# A helical minibinder on a GNAT acetyltransferase

The surface covered by the binder belonged to an acetyltransferase (GNAT) domain-containing protein from Bacillota. It comprised a strand near the N terminus, the loop that followed it, a neighboring strand and parts of the flanking helices, and it presented a mixture of aromatic, aliphatic and charged side chains.

Target sequence: MDISYKFATNEDLEFLVDMRIRDLKMFSNKKVDDKTIQNIREFYYSKIVKNECFTLLGISNNKVIATATIYYYDILLSNENSKGKVGQITNVWVSEEFRKQGIAAYMIKRLINISRDNVGMICLNSSKDALKLYNKIGFIKKDNYLIYNL

Starting binder, 65 residues: NDEDEDEREAVRKELEAELRSYIRMLQKVMNAPDFKEYIKTEEGRARVRQLIVYIQIVEFEIAQL

Predicted complex (target, then binder):
Amino acid sequence: MDISYKFATNEDLEFLVDMRIRDLKMFSNKKVDDKTIQNIREFYYSKIVKNECFTLLGISNNKVIATATIYYYDILLSNENSKGKVGQITNVWVSEEFRKQGIAAYMIKRLINISRDNVGMICLNSSKDALKLYNKIGFIKKDNYLIYNL
Amino acid sequence: NDEDEDEREAVRKELEAELRSYIRMLQKVMNAPDFKEYIKTEEGRARVRQLIVYIQIVEFEIAQL
């Protein structure tokens, strides 16, 4: 099975925006307004040109069949993160036809590897179905993380 | 063992193909008739920088195998 991989460039910007909008719609009934769409576009463009966002694309027969994104942000330094930078993994997806072939694990491990020296931790929000995958890679649950929705 | 070495070799070949693709893309940009004017734009500089960074990243990954 021939899958080629590439990091997204600015030429892929509209694909990345569409990918993000699709993911948002999967988890919310709210419509994504034009200002939010433009802010998403600016996020990808600005972070990509600064090397602070990497999206790996798996391609087969000229179609994107797999994605995984990591982006970086700053937090206040601590003993657990003395670099003060976090890598957030998101937009992890593999087309149904290509599942159970280790593609997601390969992409996530690559994103971790290229980020290892630049961040003090890597985090993600997991679906229930993906927990075993992430645990096998080495992710652990962090207790006592709390959210106040605004 | 032989399975681990086979997996490592498959990853190396995939990364090498990815590397060649970035080099080919960069060559196309640099050899274009409009390159001199393109590189004066922010878009052109960002494009070239991205390809160079991606080449460096993949070279790093290959070196770790």

In the starting model, binder helix 1 lay along target residues Y5, K6 and F7 and reached the target's Y106 and R110. Binder helix 3 ran from the target loop at A8 to E11, across a hydrophobic patch formed by target F7, F54 and I114, to target R110 and N113. All structures and effects described here came from computation, and none was measured in an experiment.

## Helices 1 and 3 around target F7 and R110

Round 1 changed I to W at position 57, in binder helix 3, a replacement predicted to be tolerated. Tryptophan rested on target F7, F54 and I114, as isoleucine had. Elsewhere, hydrogen bonds appeared to target Y106, N10 and V49, while some packing by neighboring binder residues disappeared. The patch apparently accepted a larger hydrophobic group without rewarding it, and the starting design remained the running best.

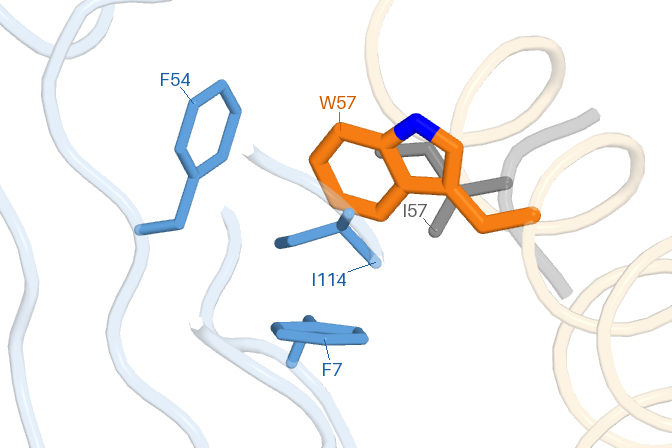
I to W at position 57, with the old side chain in gray, the new one in orange and target F7, F54 and I114 in blue. Each close-up shows one of several predicted models, with close polar atoms joined by dashes; a bond that most other predictions lack is treated as absent in the text.

Round 2 combined E to D at position 18 with Y to A at position 22, both in helix 1, and was computed to be strongly unfavorable. Binder E18 had lain against target Y5 and formed a salt bridge with target R110, while binder Y22 had covered target K6 and F7 and hydrogen-bonded to the F7 backbone. The variant could not be placed reliably on the target. Either the shorter acid or the missing ring could have been responsible.

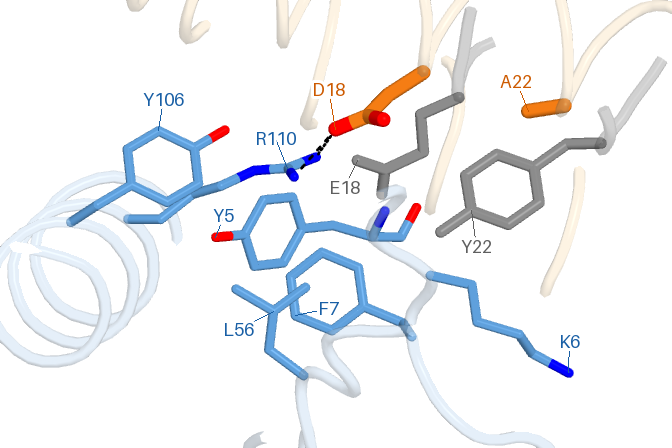
E to D at position 18 and Y to A at position 22, near target Y5, K6, F7 and R110.

In round 3, Q to M at position 50 and E to D at position 61, both in helix 3, were together predicted to be damaging. Methionine touched target T9, N10 and I48 but lacked the glutamine's hydrogen bond to the N10 backbone. Aspartate kept the salt bridge with target R110, lost contact with target I114 and bonded to target N113, which binder Q64 released. Preserving the charge pair was thus not enough, although the cost could not be assigned to either replacement.

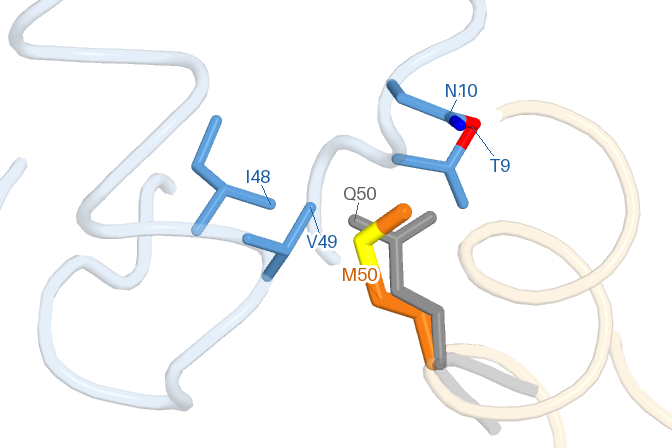
Q to M at position 50, beside target T9, N10, I48 and V49.

Round 4 paired E to V at position 14 with E to D at position 18, in helix 1, and the computed effect was highly unfavorable. Both glutamates had leaned on target Y5, with binder E14 bonding to its backbone and binder E18 pairing with target R110. No dependable model of the complex emerged. The aspartate shared with round 2 was a plausible cause, but it was never tested alone.

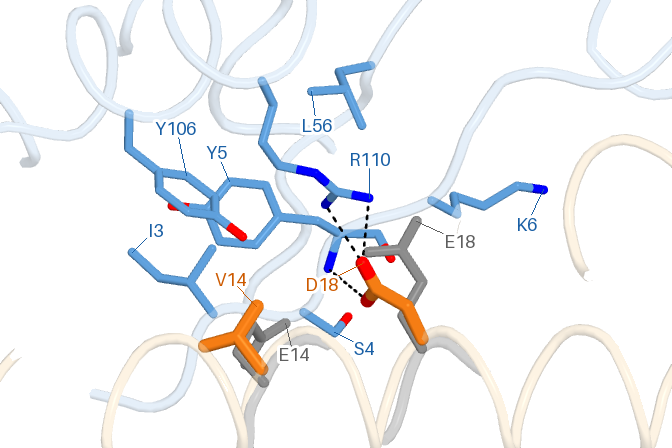
E to V at position 14 and E to D at position 18, near target Y5, Y106 and R110.

Round 5 introduced E to R at position 18 and E to Q at position 61, which were predicted to be severely damaging. Each glutamate had formed a salt bridge with target R110, and the variant had no well-defined position on the target. Reversing one charge and neutralizing the other probably turned an attractive environment for that arginine into a repulsive one.

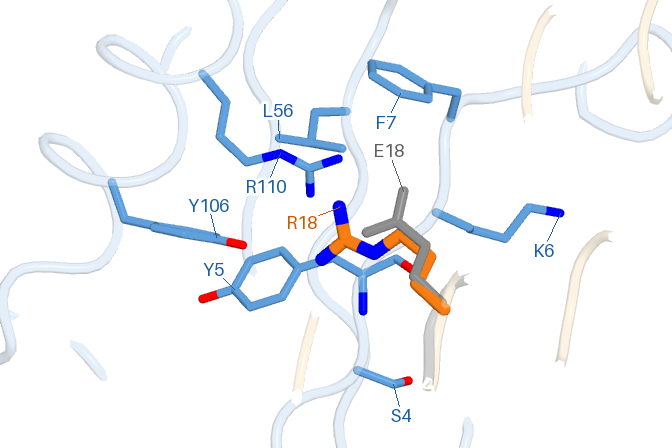
E to R at position 18, with the variant laid onto the earlier design's pose near target Y5, F7 and R110.

In round 6, E to S at position 18 was made alone and was computed to be unfavorable. Serine found a hydrogen bond to the backbone of target Y5, but gave up the packing against that residue and the salt bridge with target R110. Binder Y22 also lost touch with target K6. A short neutral side chain seemed unable to stand in for the reach and charge of glutamate.

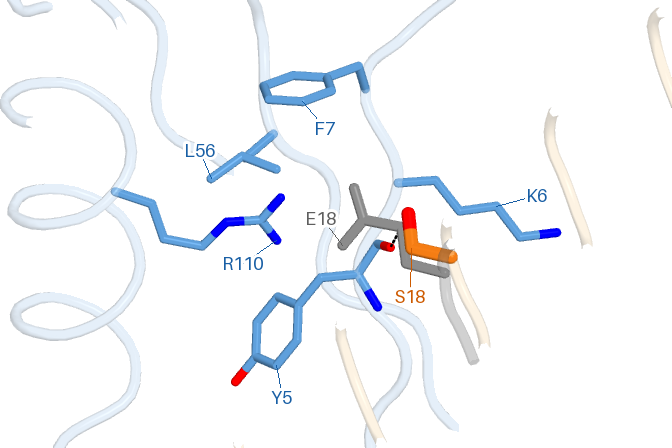
E to S at position 18, beside target Y5, K6, F7 and R110.

Round 7, E to A at position 61, was predicted to be very damaging. Alanine could offer neither the salt bridge with target R110 nor the length that had brought glutamate against target I114, and the binder no longer settled into a credible arrangement. This single replacement showed how heavily the modelled interface depended on that position. The starting design was still the running best.

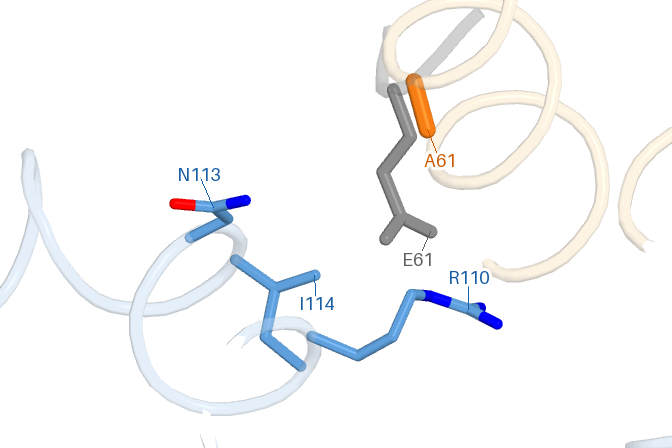
E to A at position 61, facing target R110, N113 and I114.

## The target strand and loop from Y5 to E11

Round 8 brought E to I at position 14, in helix 1, and E to D at position 43, in helix 3. The pair was predicted to be advantageous and was carried forward in the running best. Isoleucine stayed against target Y5 without the former backbone hydrogen bond. Binder E43 had made no lasting contact, whereas D43 formed a hydrogen bond to target Y45 and a backbone hydrogen bond to target N10. Binder A46 and Q50 also gained packing on target V49 and N10, respectively. A nonpolar partner for the tyrosine ring, closer seating of helix 3, or both could have explained the gain.

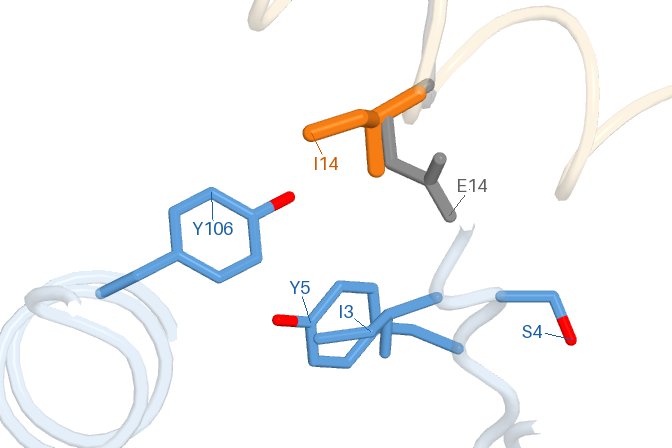
E to I at position 14, beside target I3, S4, Y5 and Y106.

In round 9, E to Q at position 18 and D to Q at position 43 were computed to be markedly unfavorable. Binder Q18 still lay against target Y5, but its link to target R110 became a hydrogen bond without a charge pair. Binder Q43 lost the bonds to target N10 and Y45, and binder Q50 lost its bond to the N10 backbone. The interface appeared to have loosened at both sites.

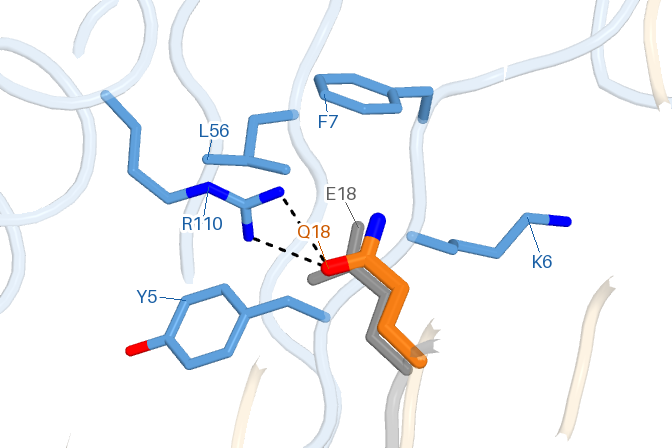
E to Q at position 18, near target Y5, F7 and R110.

Round 10 made two replacements in helix 3, Y to N at position 54 and I to V at position 57, and was predicted to be strongly damaging. Binder Y54 had spanned target F7, A8, T9 and F54 and hydrogen-bonded to the A8 backbone, whereas asparagine reached only F7. Valine retained target F7 and I114 but fell short of target F54. The smaller side chains presumably left the hydrophobic patch poorly covered.

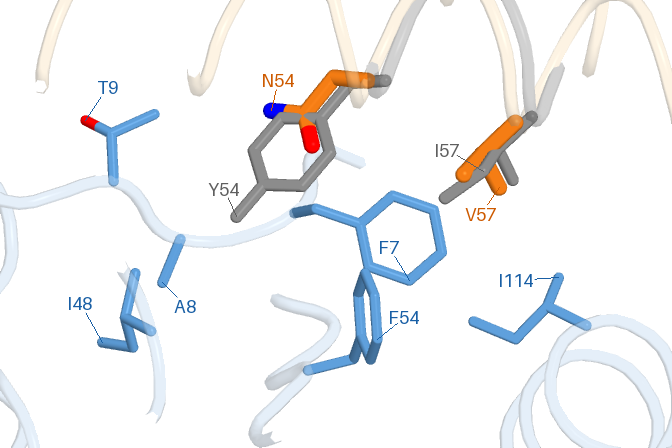
Y to N at position 54 and I to V at position 57, over target F7, A8, F54 and I114.

Round 11 changed Q to R at position 50. It was computed to be favorable, and the variant became the running best. Glutamine had bonded to the backbone of target N10. Arginine kept the packing on target T9 and I48, extended it to target V49, and hydrogen-bonded to target N51 and to the backbones of I48 and V49. Its long chain and several hydrogen bond donors probably suited the end of this target helix, where backbone carbonyls tend to be exposed.

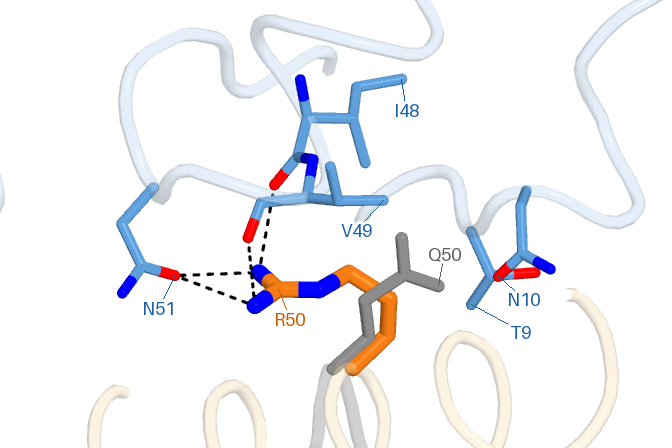
Q to R at position 50, among target T9, N10, I48, V49 and N51.

In round 12, R to Y at position 47 and F to W at position 60, both in helix 3, were predicted to be advantageous, and both entered the running best. Tyrosine gave up the salt bridge with target E11 but still lay against it, kept the backbone hydrogen bond to target N10 and added packing on target T9. Binder Y38, in helix 2, now bonded to target E11. Tryptophan settled on target N113, which phenylalanine had only grazed, while binder Q64 lost its bond there. Broader aromatic contact may have outweighed the lost polar links, though neither replacement was tested separately.

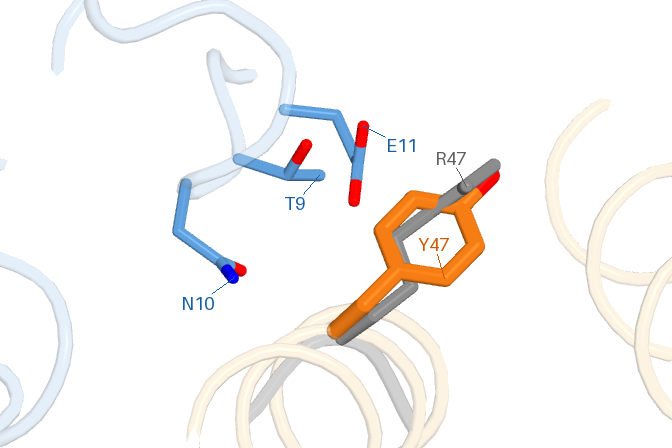
R to Y at position 47, alongside target T9, N10 and E11.

Round 13, Y to N at position 47, was computed to be highly unfavorable. Asparagine merely brushed target T9 and N10, where the ring had covered T9 and E11. The losses spread, as binder D43 released target N10 and binder R50 lost part of its hold on target I48 and V49. Since arginine had also engaged this loop, a large side chain here seemed to help seat its neighbors.

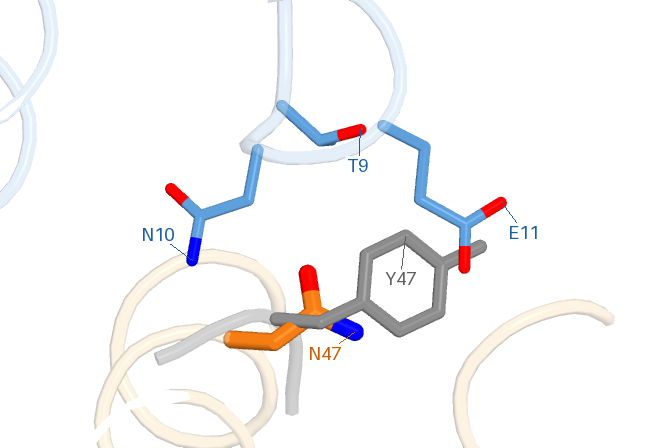
Y to N at position 47, alongside target T9, N10 and E11.

## The face of helix 3 and the binder's periphery

Round 14 combined V to Q at position 53 with E to Q at position 61, in helix 3, and was predicted to be severely damaging. Position 53 made only glancing contact with target N51 before and after. Binder Q61 lay against target R110 and I114 and hydrogen-bonded to target R110 and N113, but the salt bridge was gone. Lost charge was the likelier explanation despite these many contacts, although a role for position 53 could not be excluded.

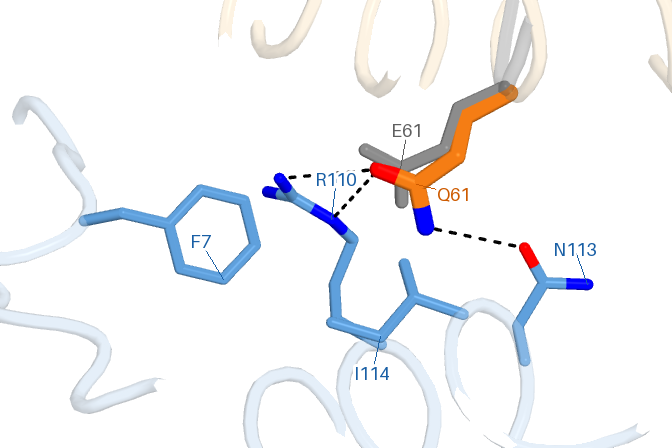
E to Q at position 61, near target F7, R110, N113 and I114.

For I to R at position 57, in round 15, the computed effect was strongly unfavorable. Isoleucine had sat on target F7, F54 and I114, and the arginine variant yielded no trustworthy complex. Because bulky tryptophan had been tolerated here in the starting design, burial of a charge was a more probable cause than size.

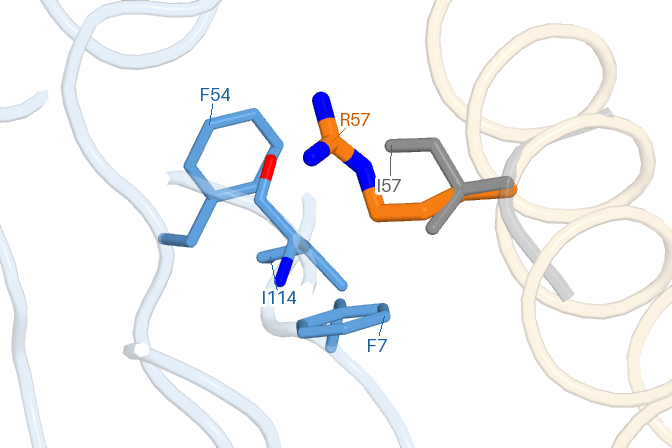
I to R at position 57, with the variant laid onto the earlier design's pose at target F7, F54 and I114.

Round 16 changed P to G at position 33, in a binder loop, and was predicted to be tolerated. Neither residue made a persistent contact with the target, which was consistent with the lack of effect. The running best kept its proline.

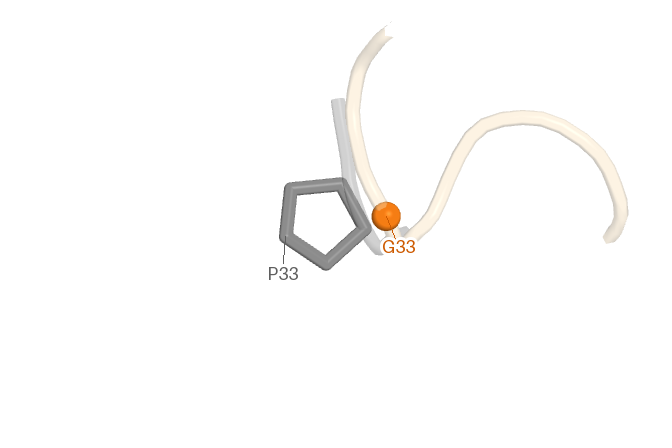
P to G at position 33, with no target residue near enough to be drawn.

In round 17, Y to K at position 54 and E to D at position 61 were predicted to be very damaging. The tyrosine had covered target F7 and F54 and bonded to the target A8 backbone, and the glutamate had paired with target R110. The variant's placement was too uncertain to read contacts from. Aspartate had kept the salt bridge in round 3, so suspicion fell mainly on a charged lysine over the aromatic patch, though both changes may have contributed.

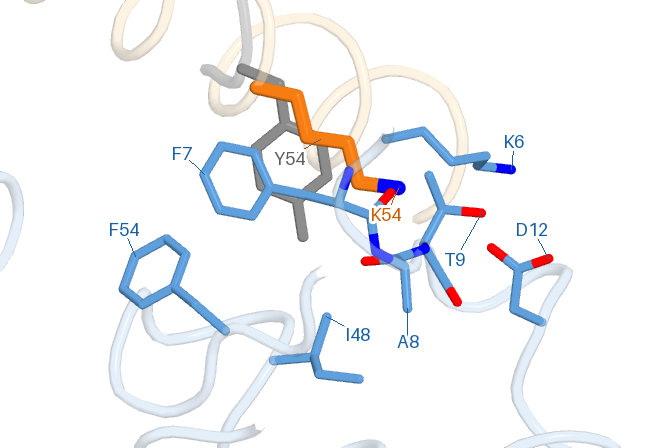
Y to K at position 54, with the variant laid onto the earlier design's pose near target F7, A8, T9 and F54.

Round 18, E to D at position 42 in helix 3, was computed to be essentially neutral. Both acids only skimmed target Y45, so side-chain length probably mattered little at this edge. The running best was unchanged.

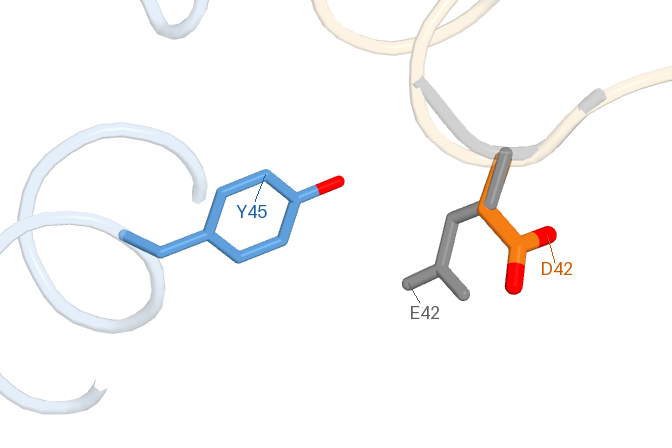
E to D at position 42, beside target Y45.

## The interface as a whole

The best design overall was that of round 12, carrying I14, D43, Y47, R50 and W60. It was computed to be far more favorable than the start, and its interface was modelled with confidence.

Final binder: NDEDEDEREAVRKILEAELRSYIRMLQKVMNAPDFKEYIKTEDGRAYVRRLIVYIQIVEWEIAQL

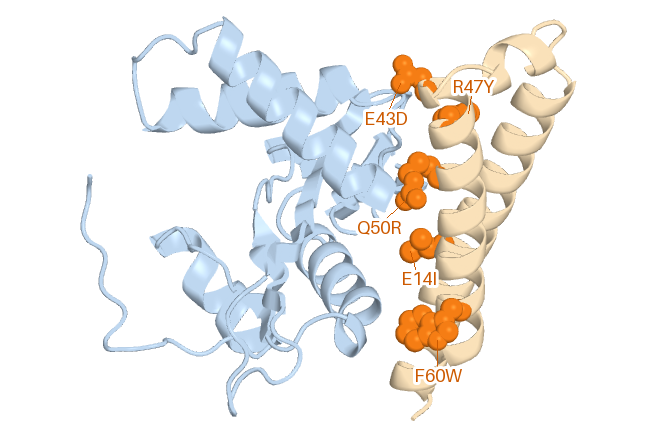
The whole final complex, with the target in pale blue, the binder in pale orange and the side chains that differ from the start as orange spheres.

The predictions favored a hydrophobic center bordered by specific polar contacts. Over target F7, F54 and I114, they favored tyrosine at binder position 54 and a substantial nonpolar residue at 57, where isoleucine sufficed. Around target R110, they favored glutamates at binder positions 18 and 61, each supported by a single replacement. At the target loop and the nearby helix end, they favored a large residue such as tyrosine at binder position 47 and a long hydrogen bond donor, arginine, at 50. Binder I14, D43 and W60 belonged to advantageous pairs, and binder Y22 bonded to the target strand, but their individual contributions were not isolated.

The predictions argued against shortening or neutralizing the acids facing target R110, shrinking the large side chains on helix 3, and placing positive charge on the hydrophobic patch. Peripheral binder positions 33 and 42 were indifferent to the replacements tried.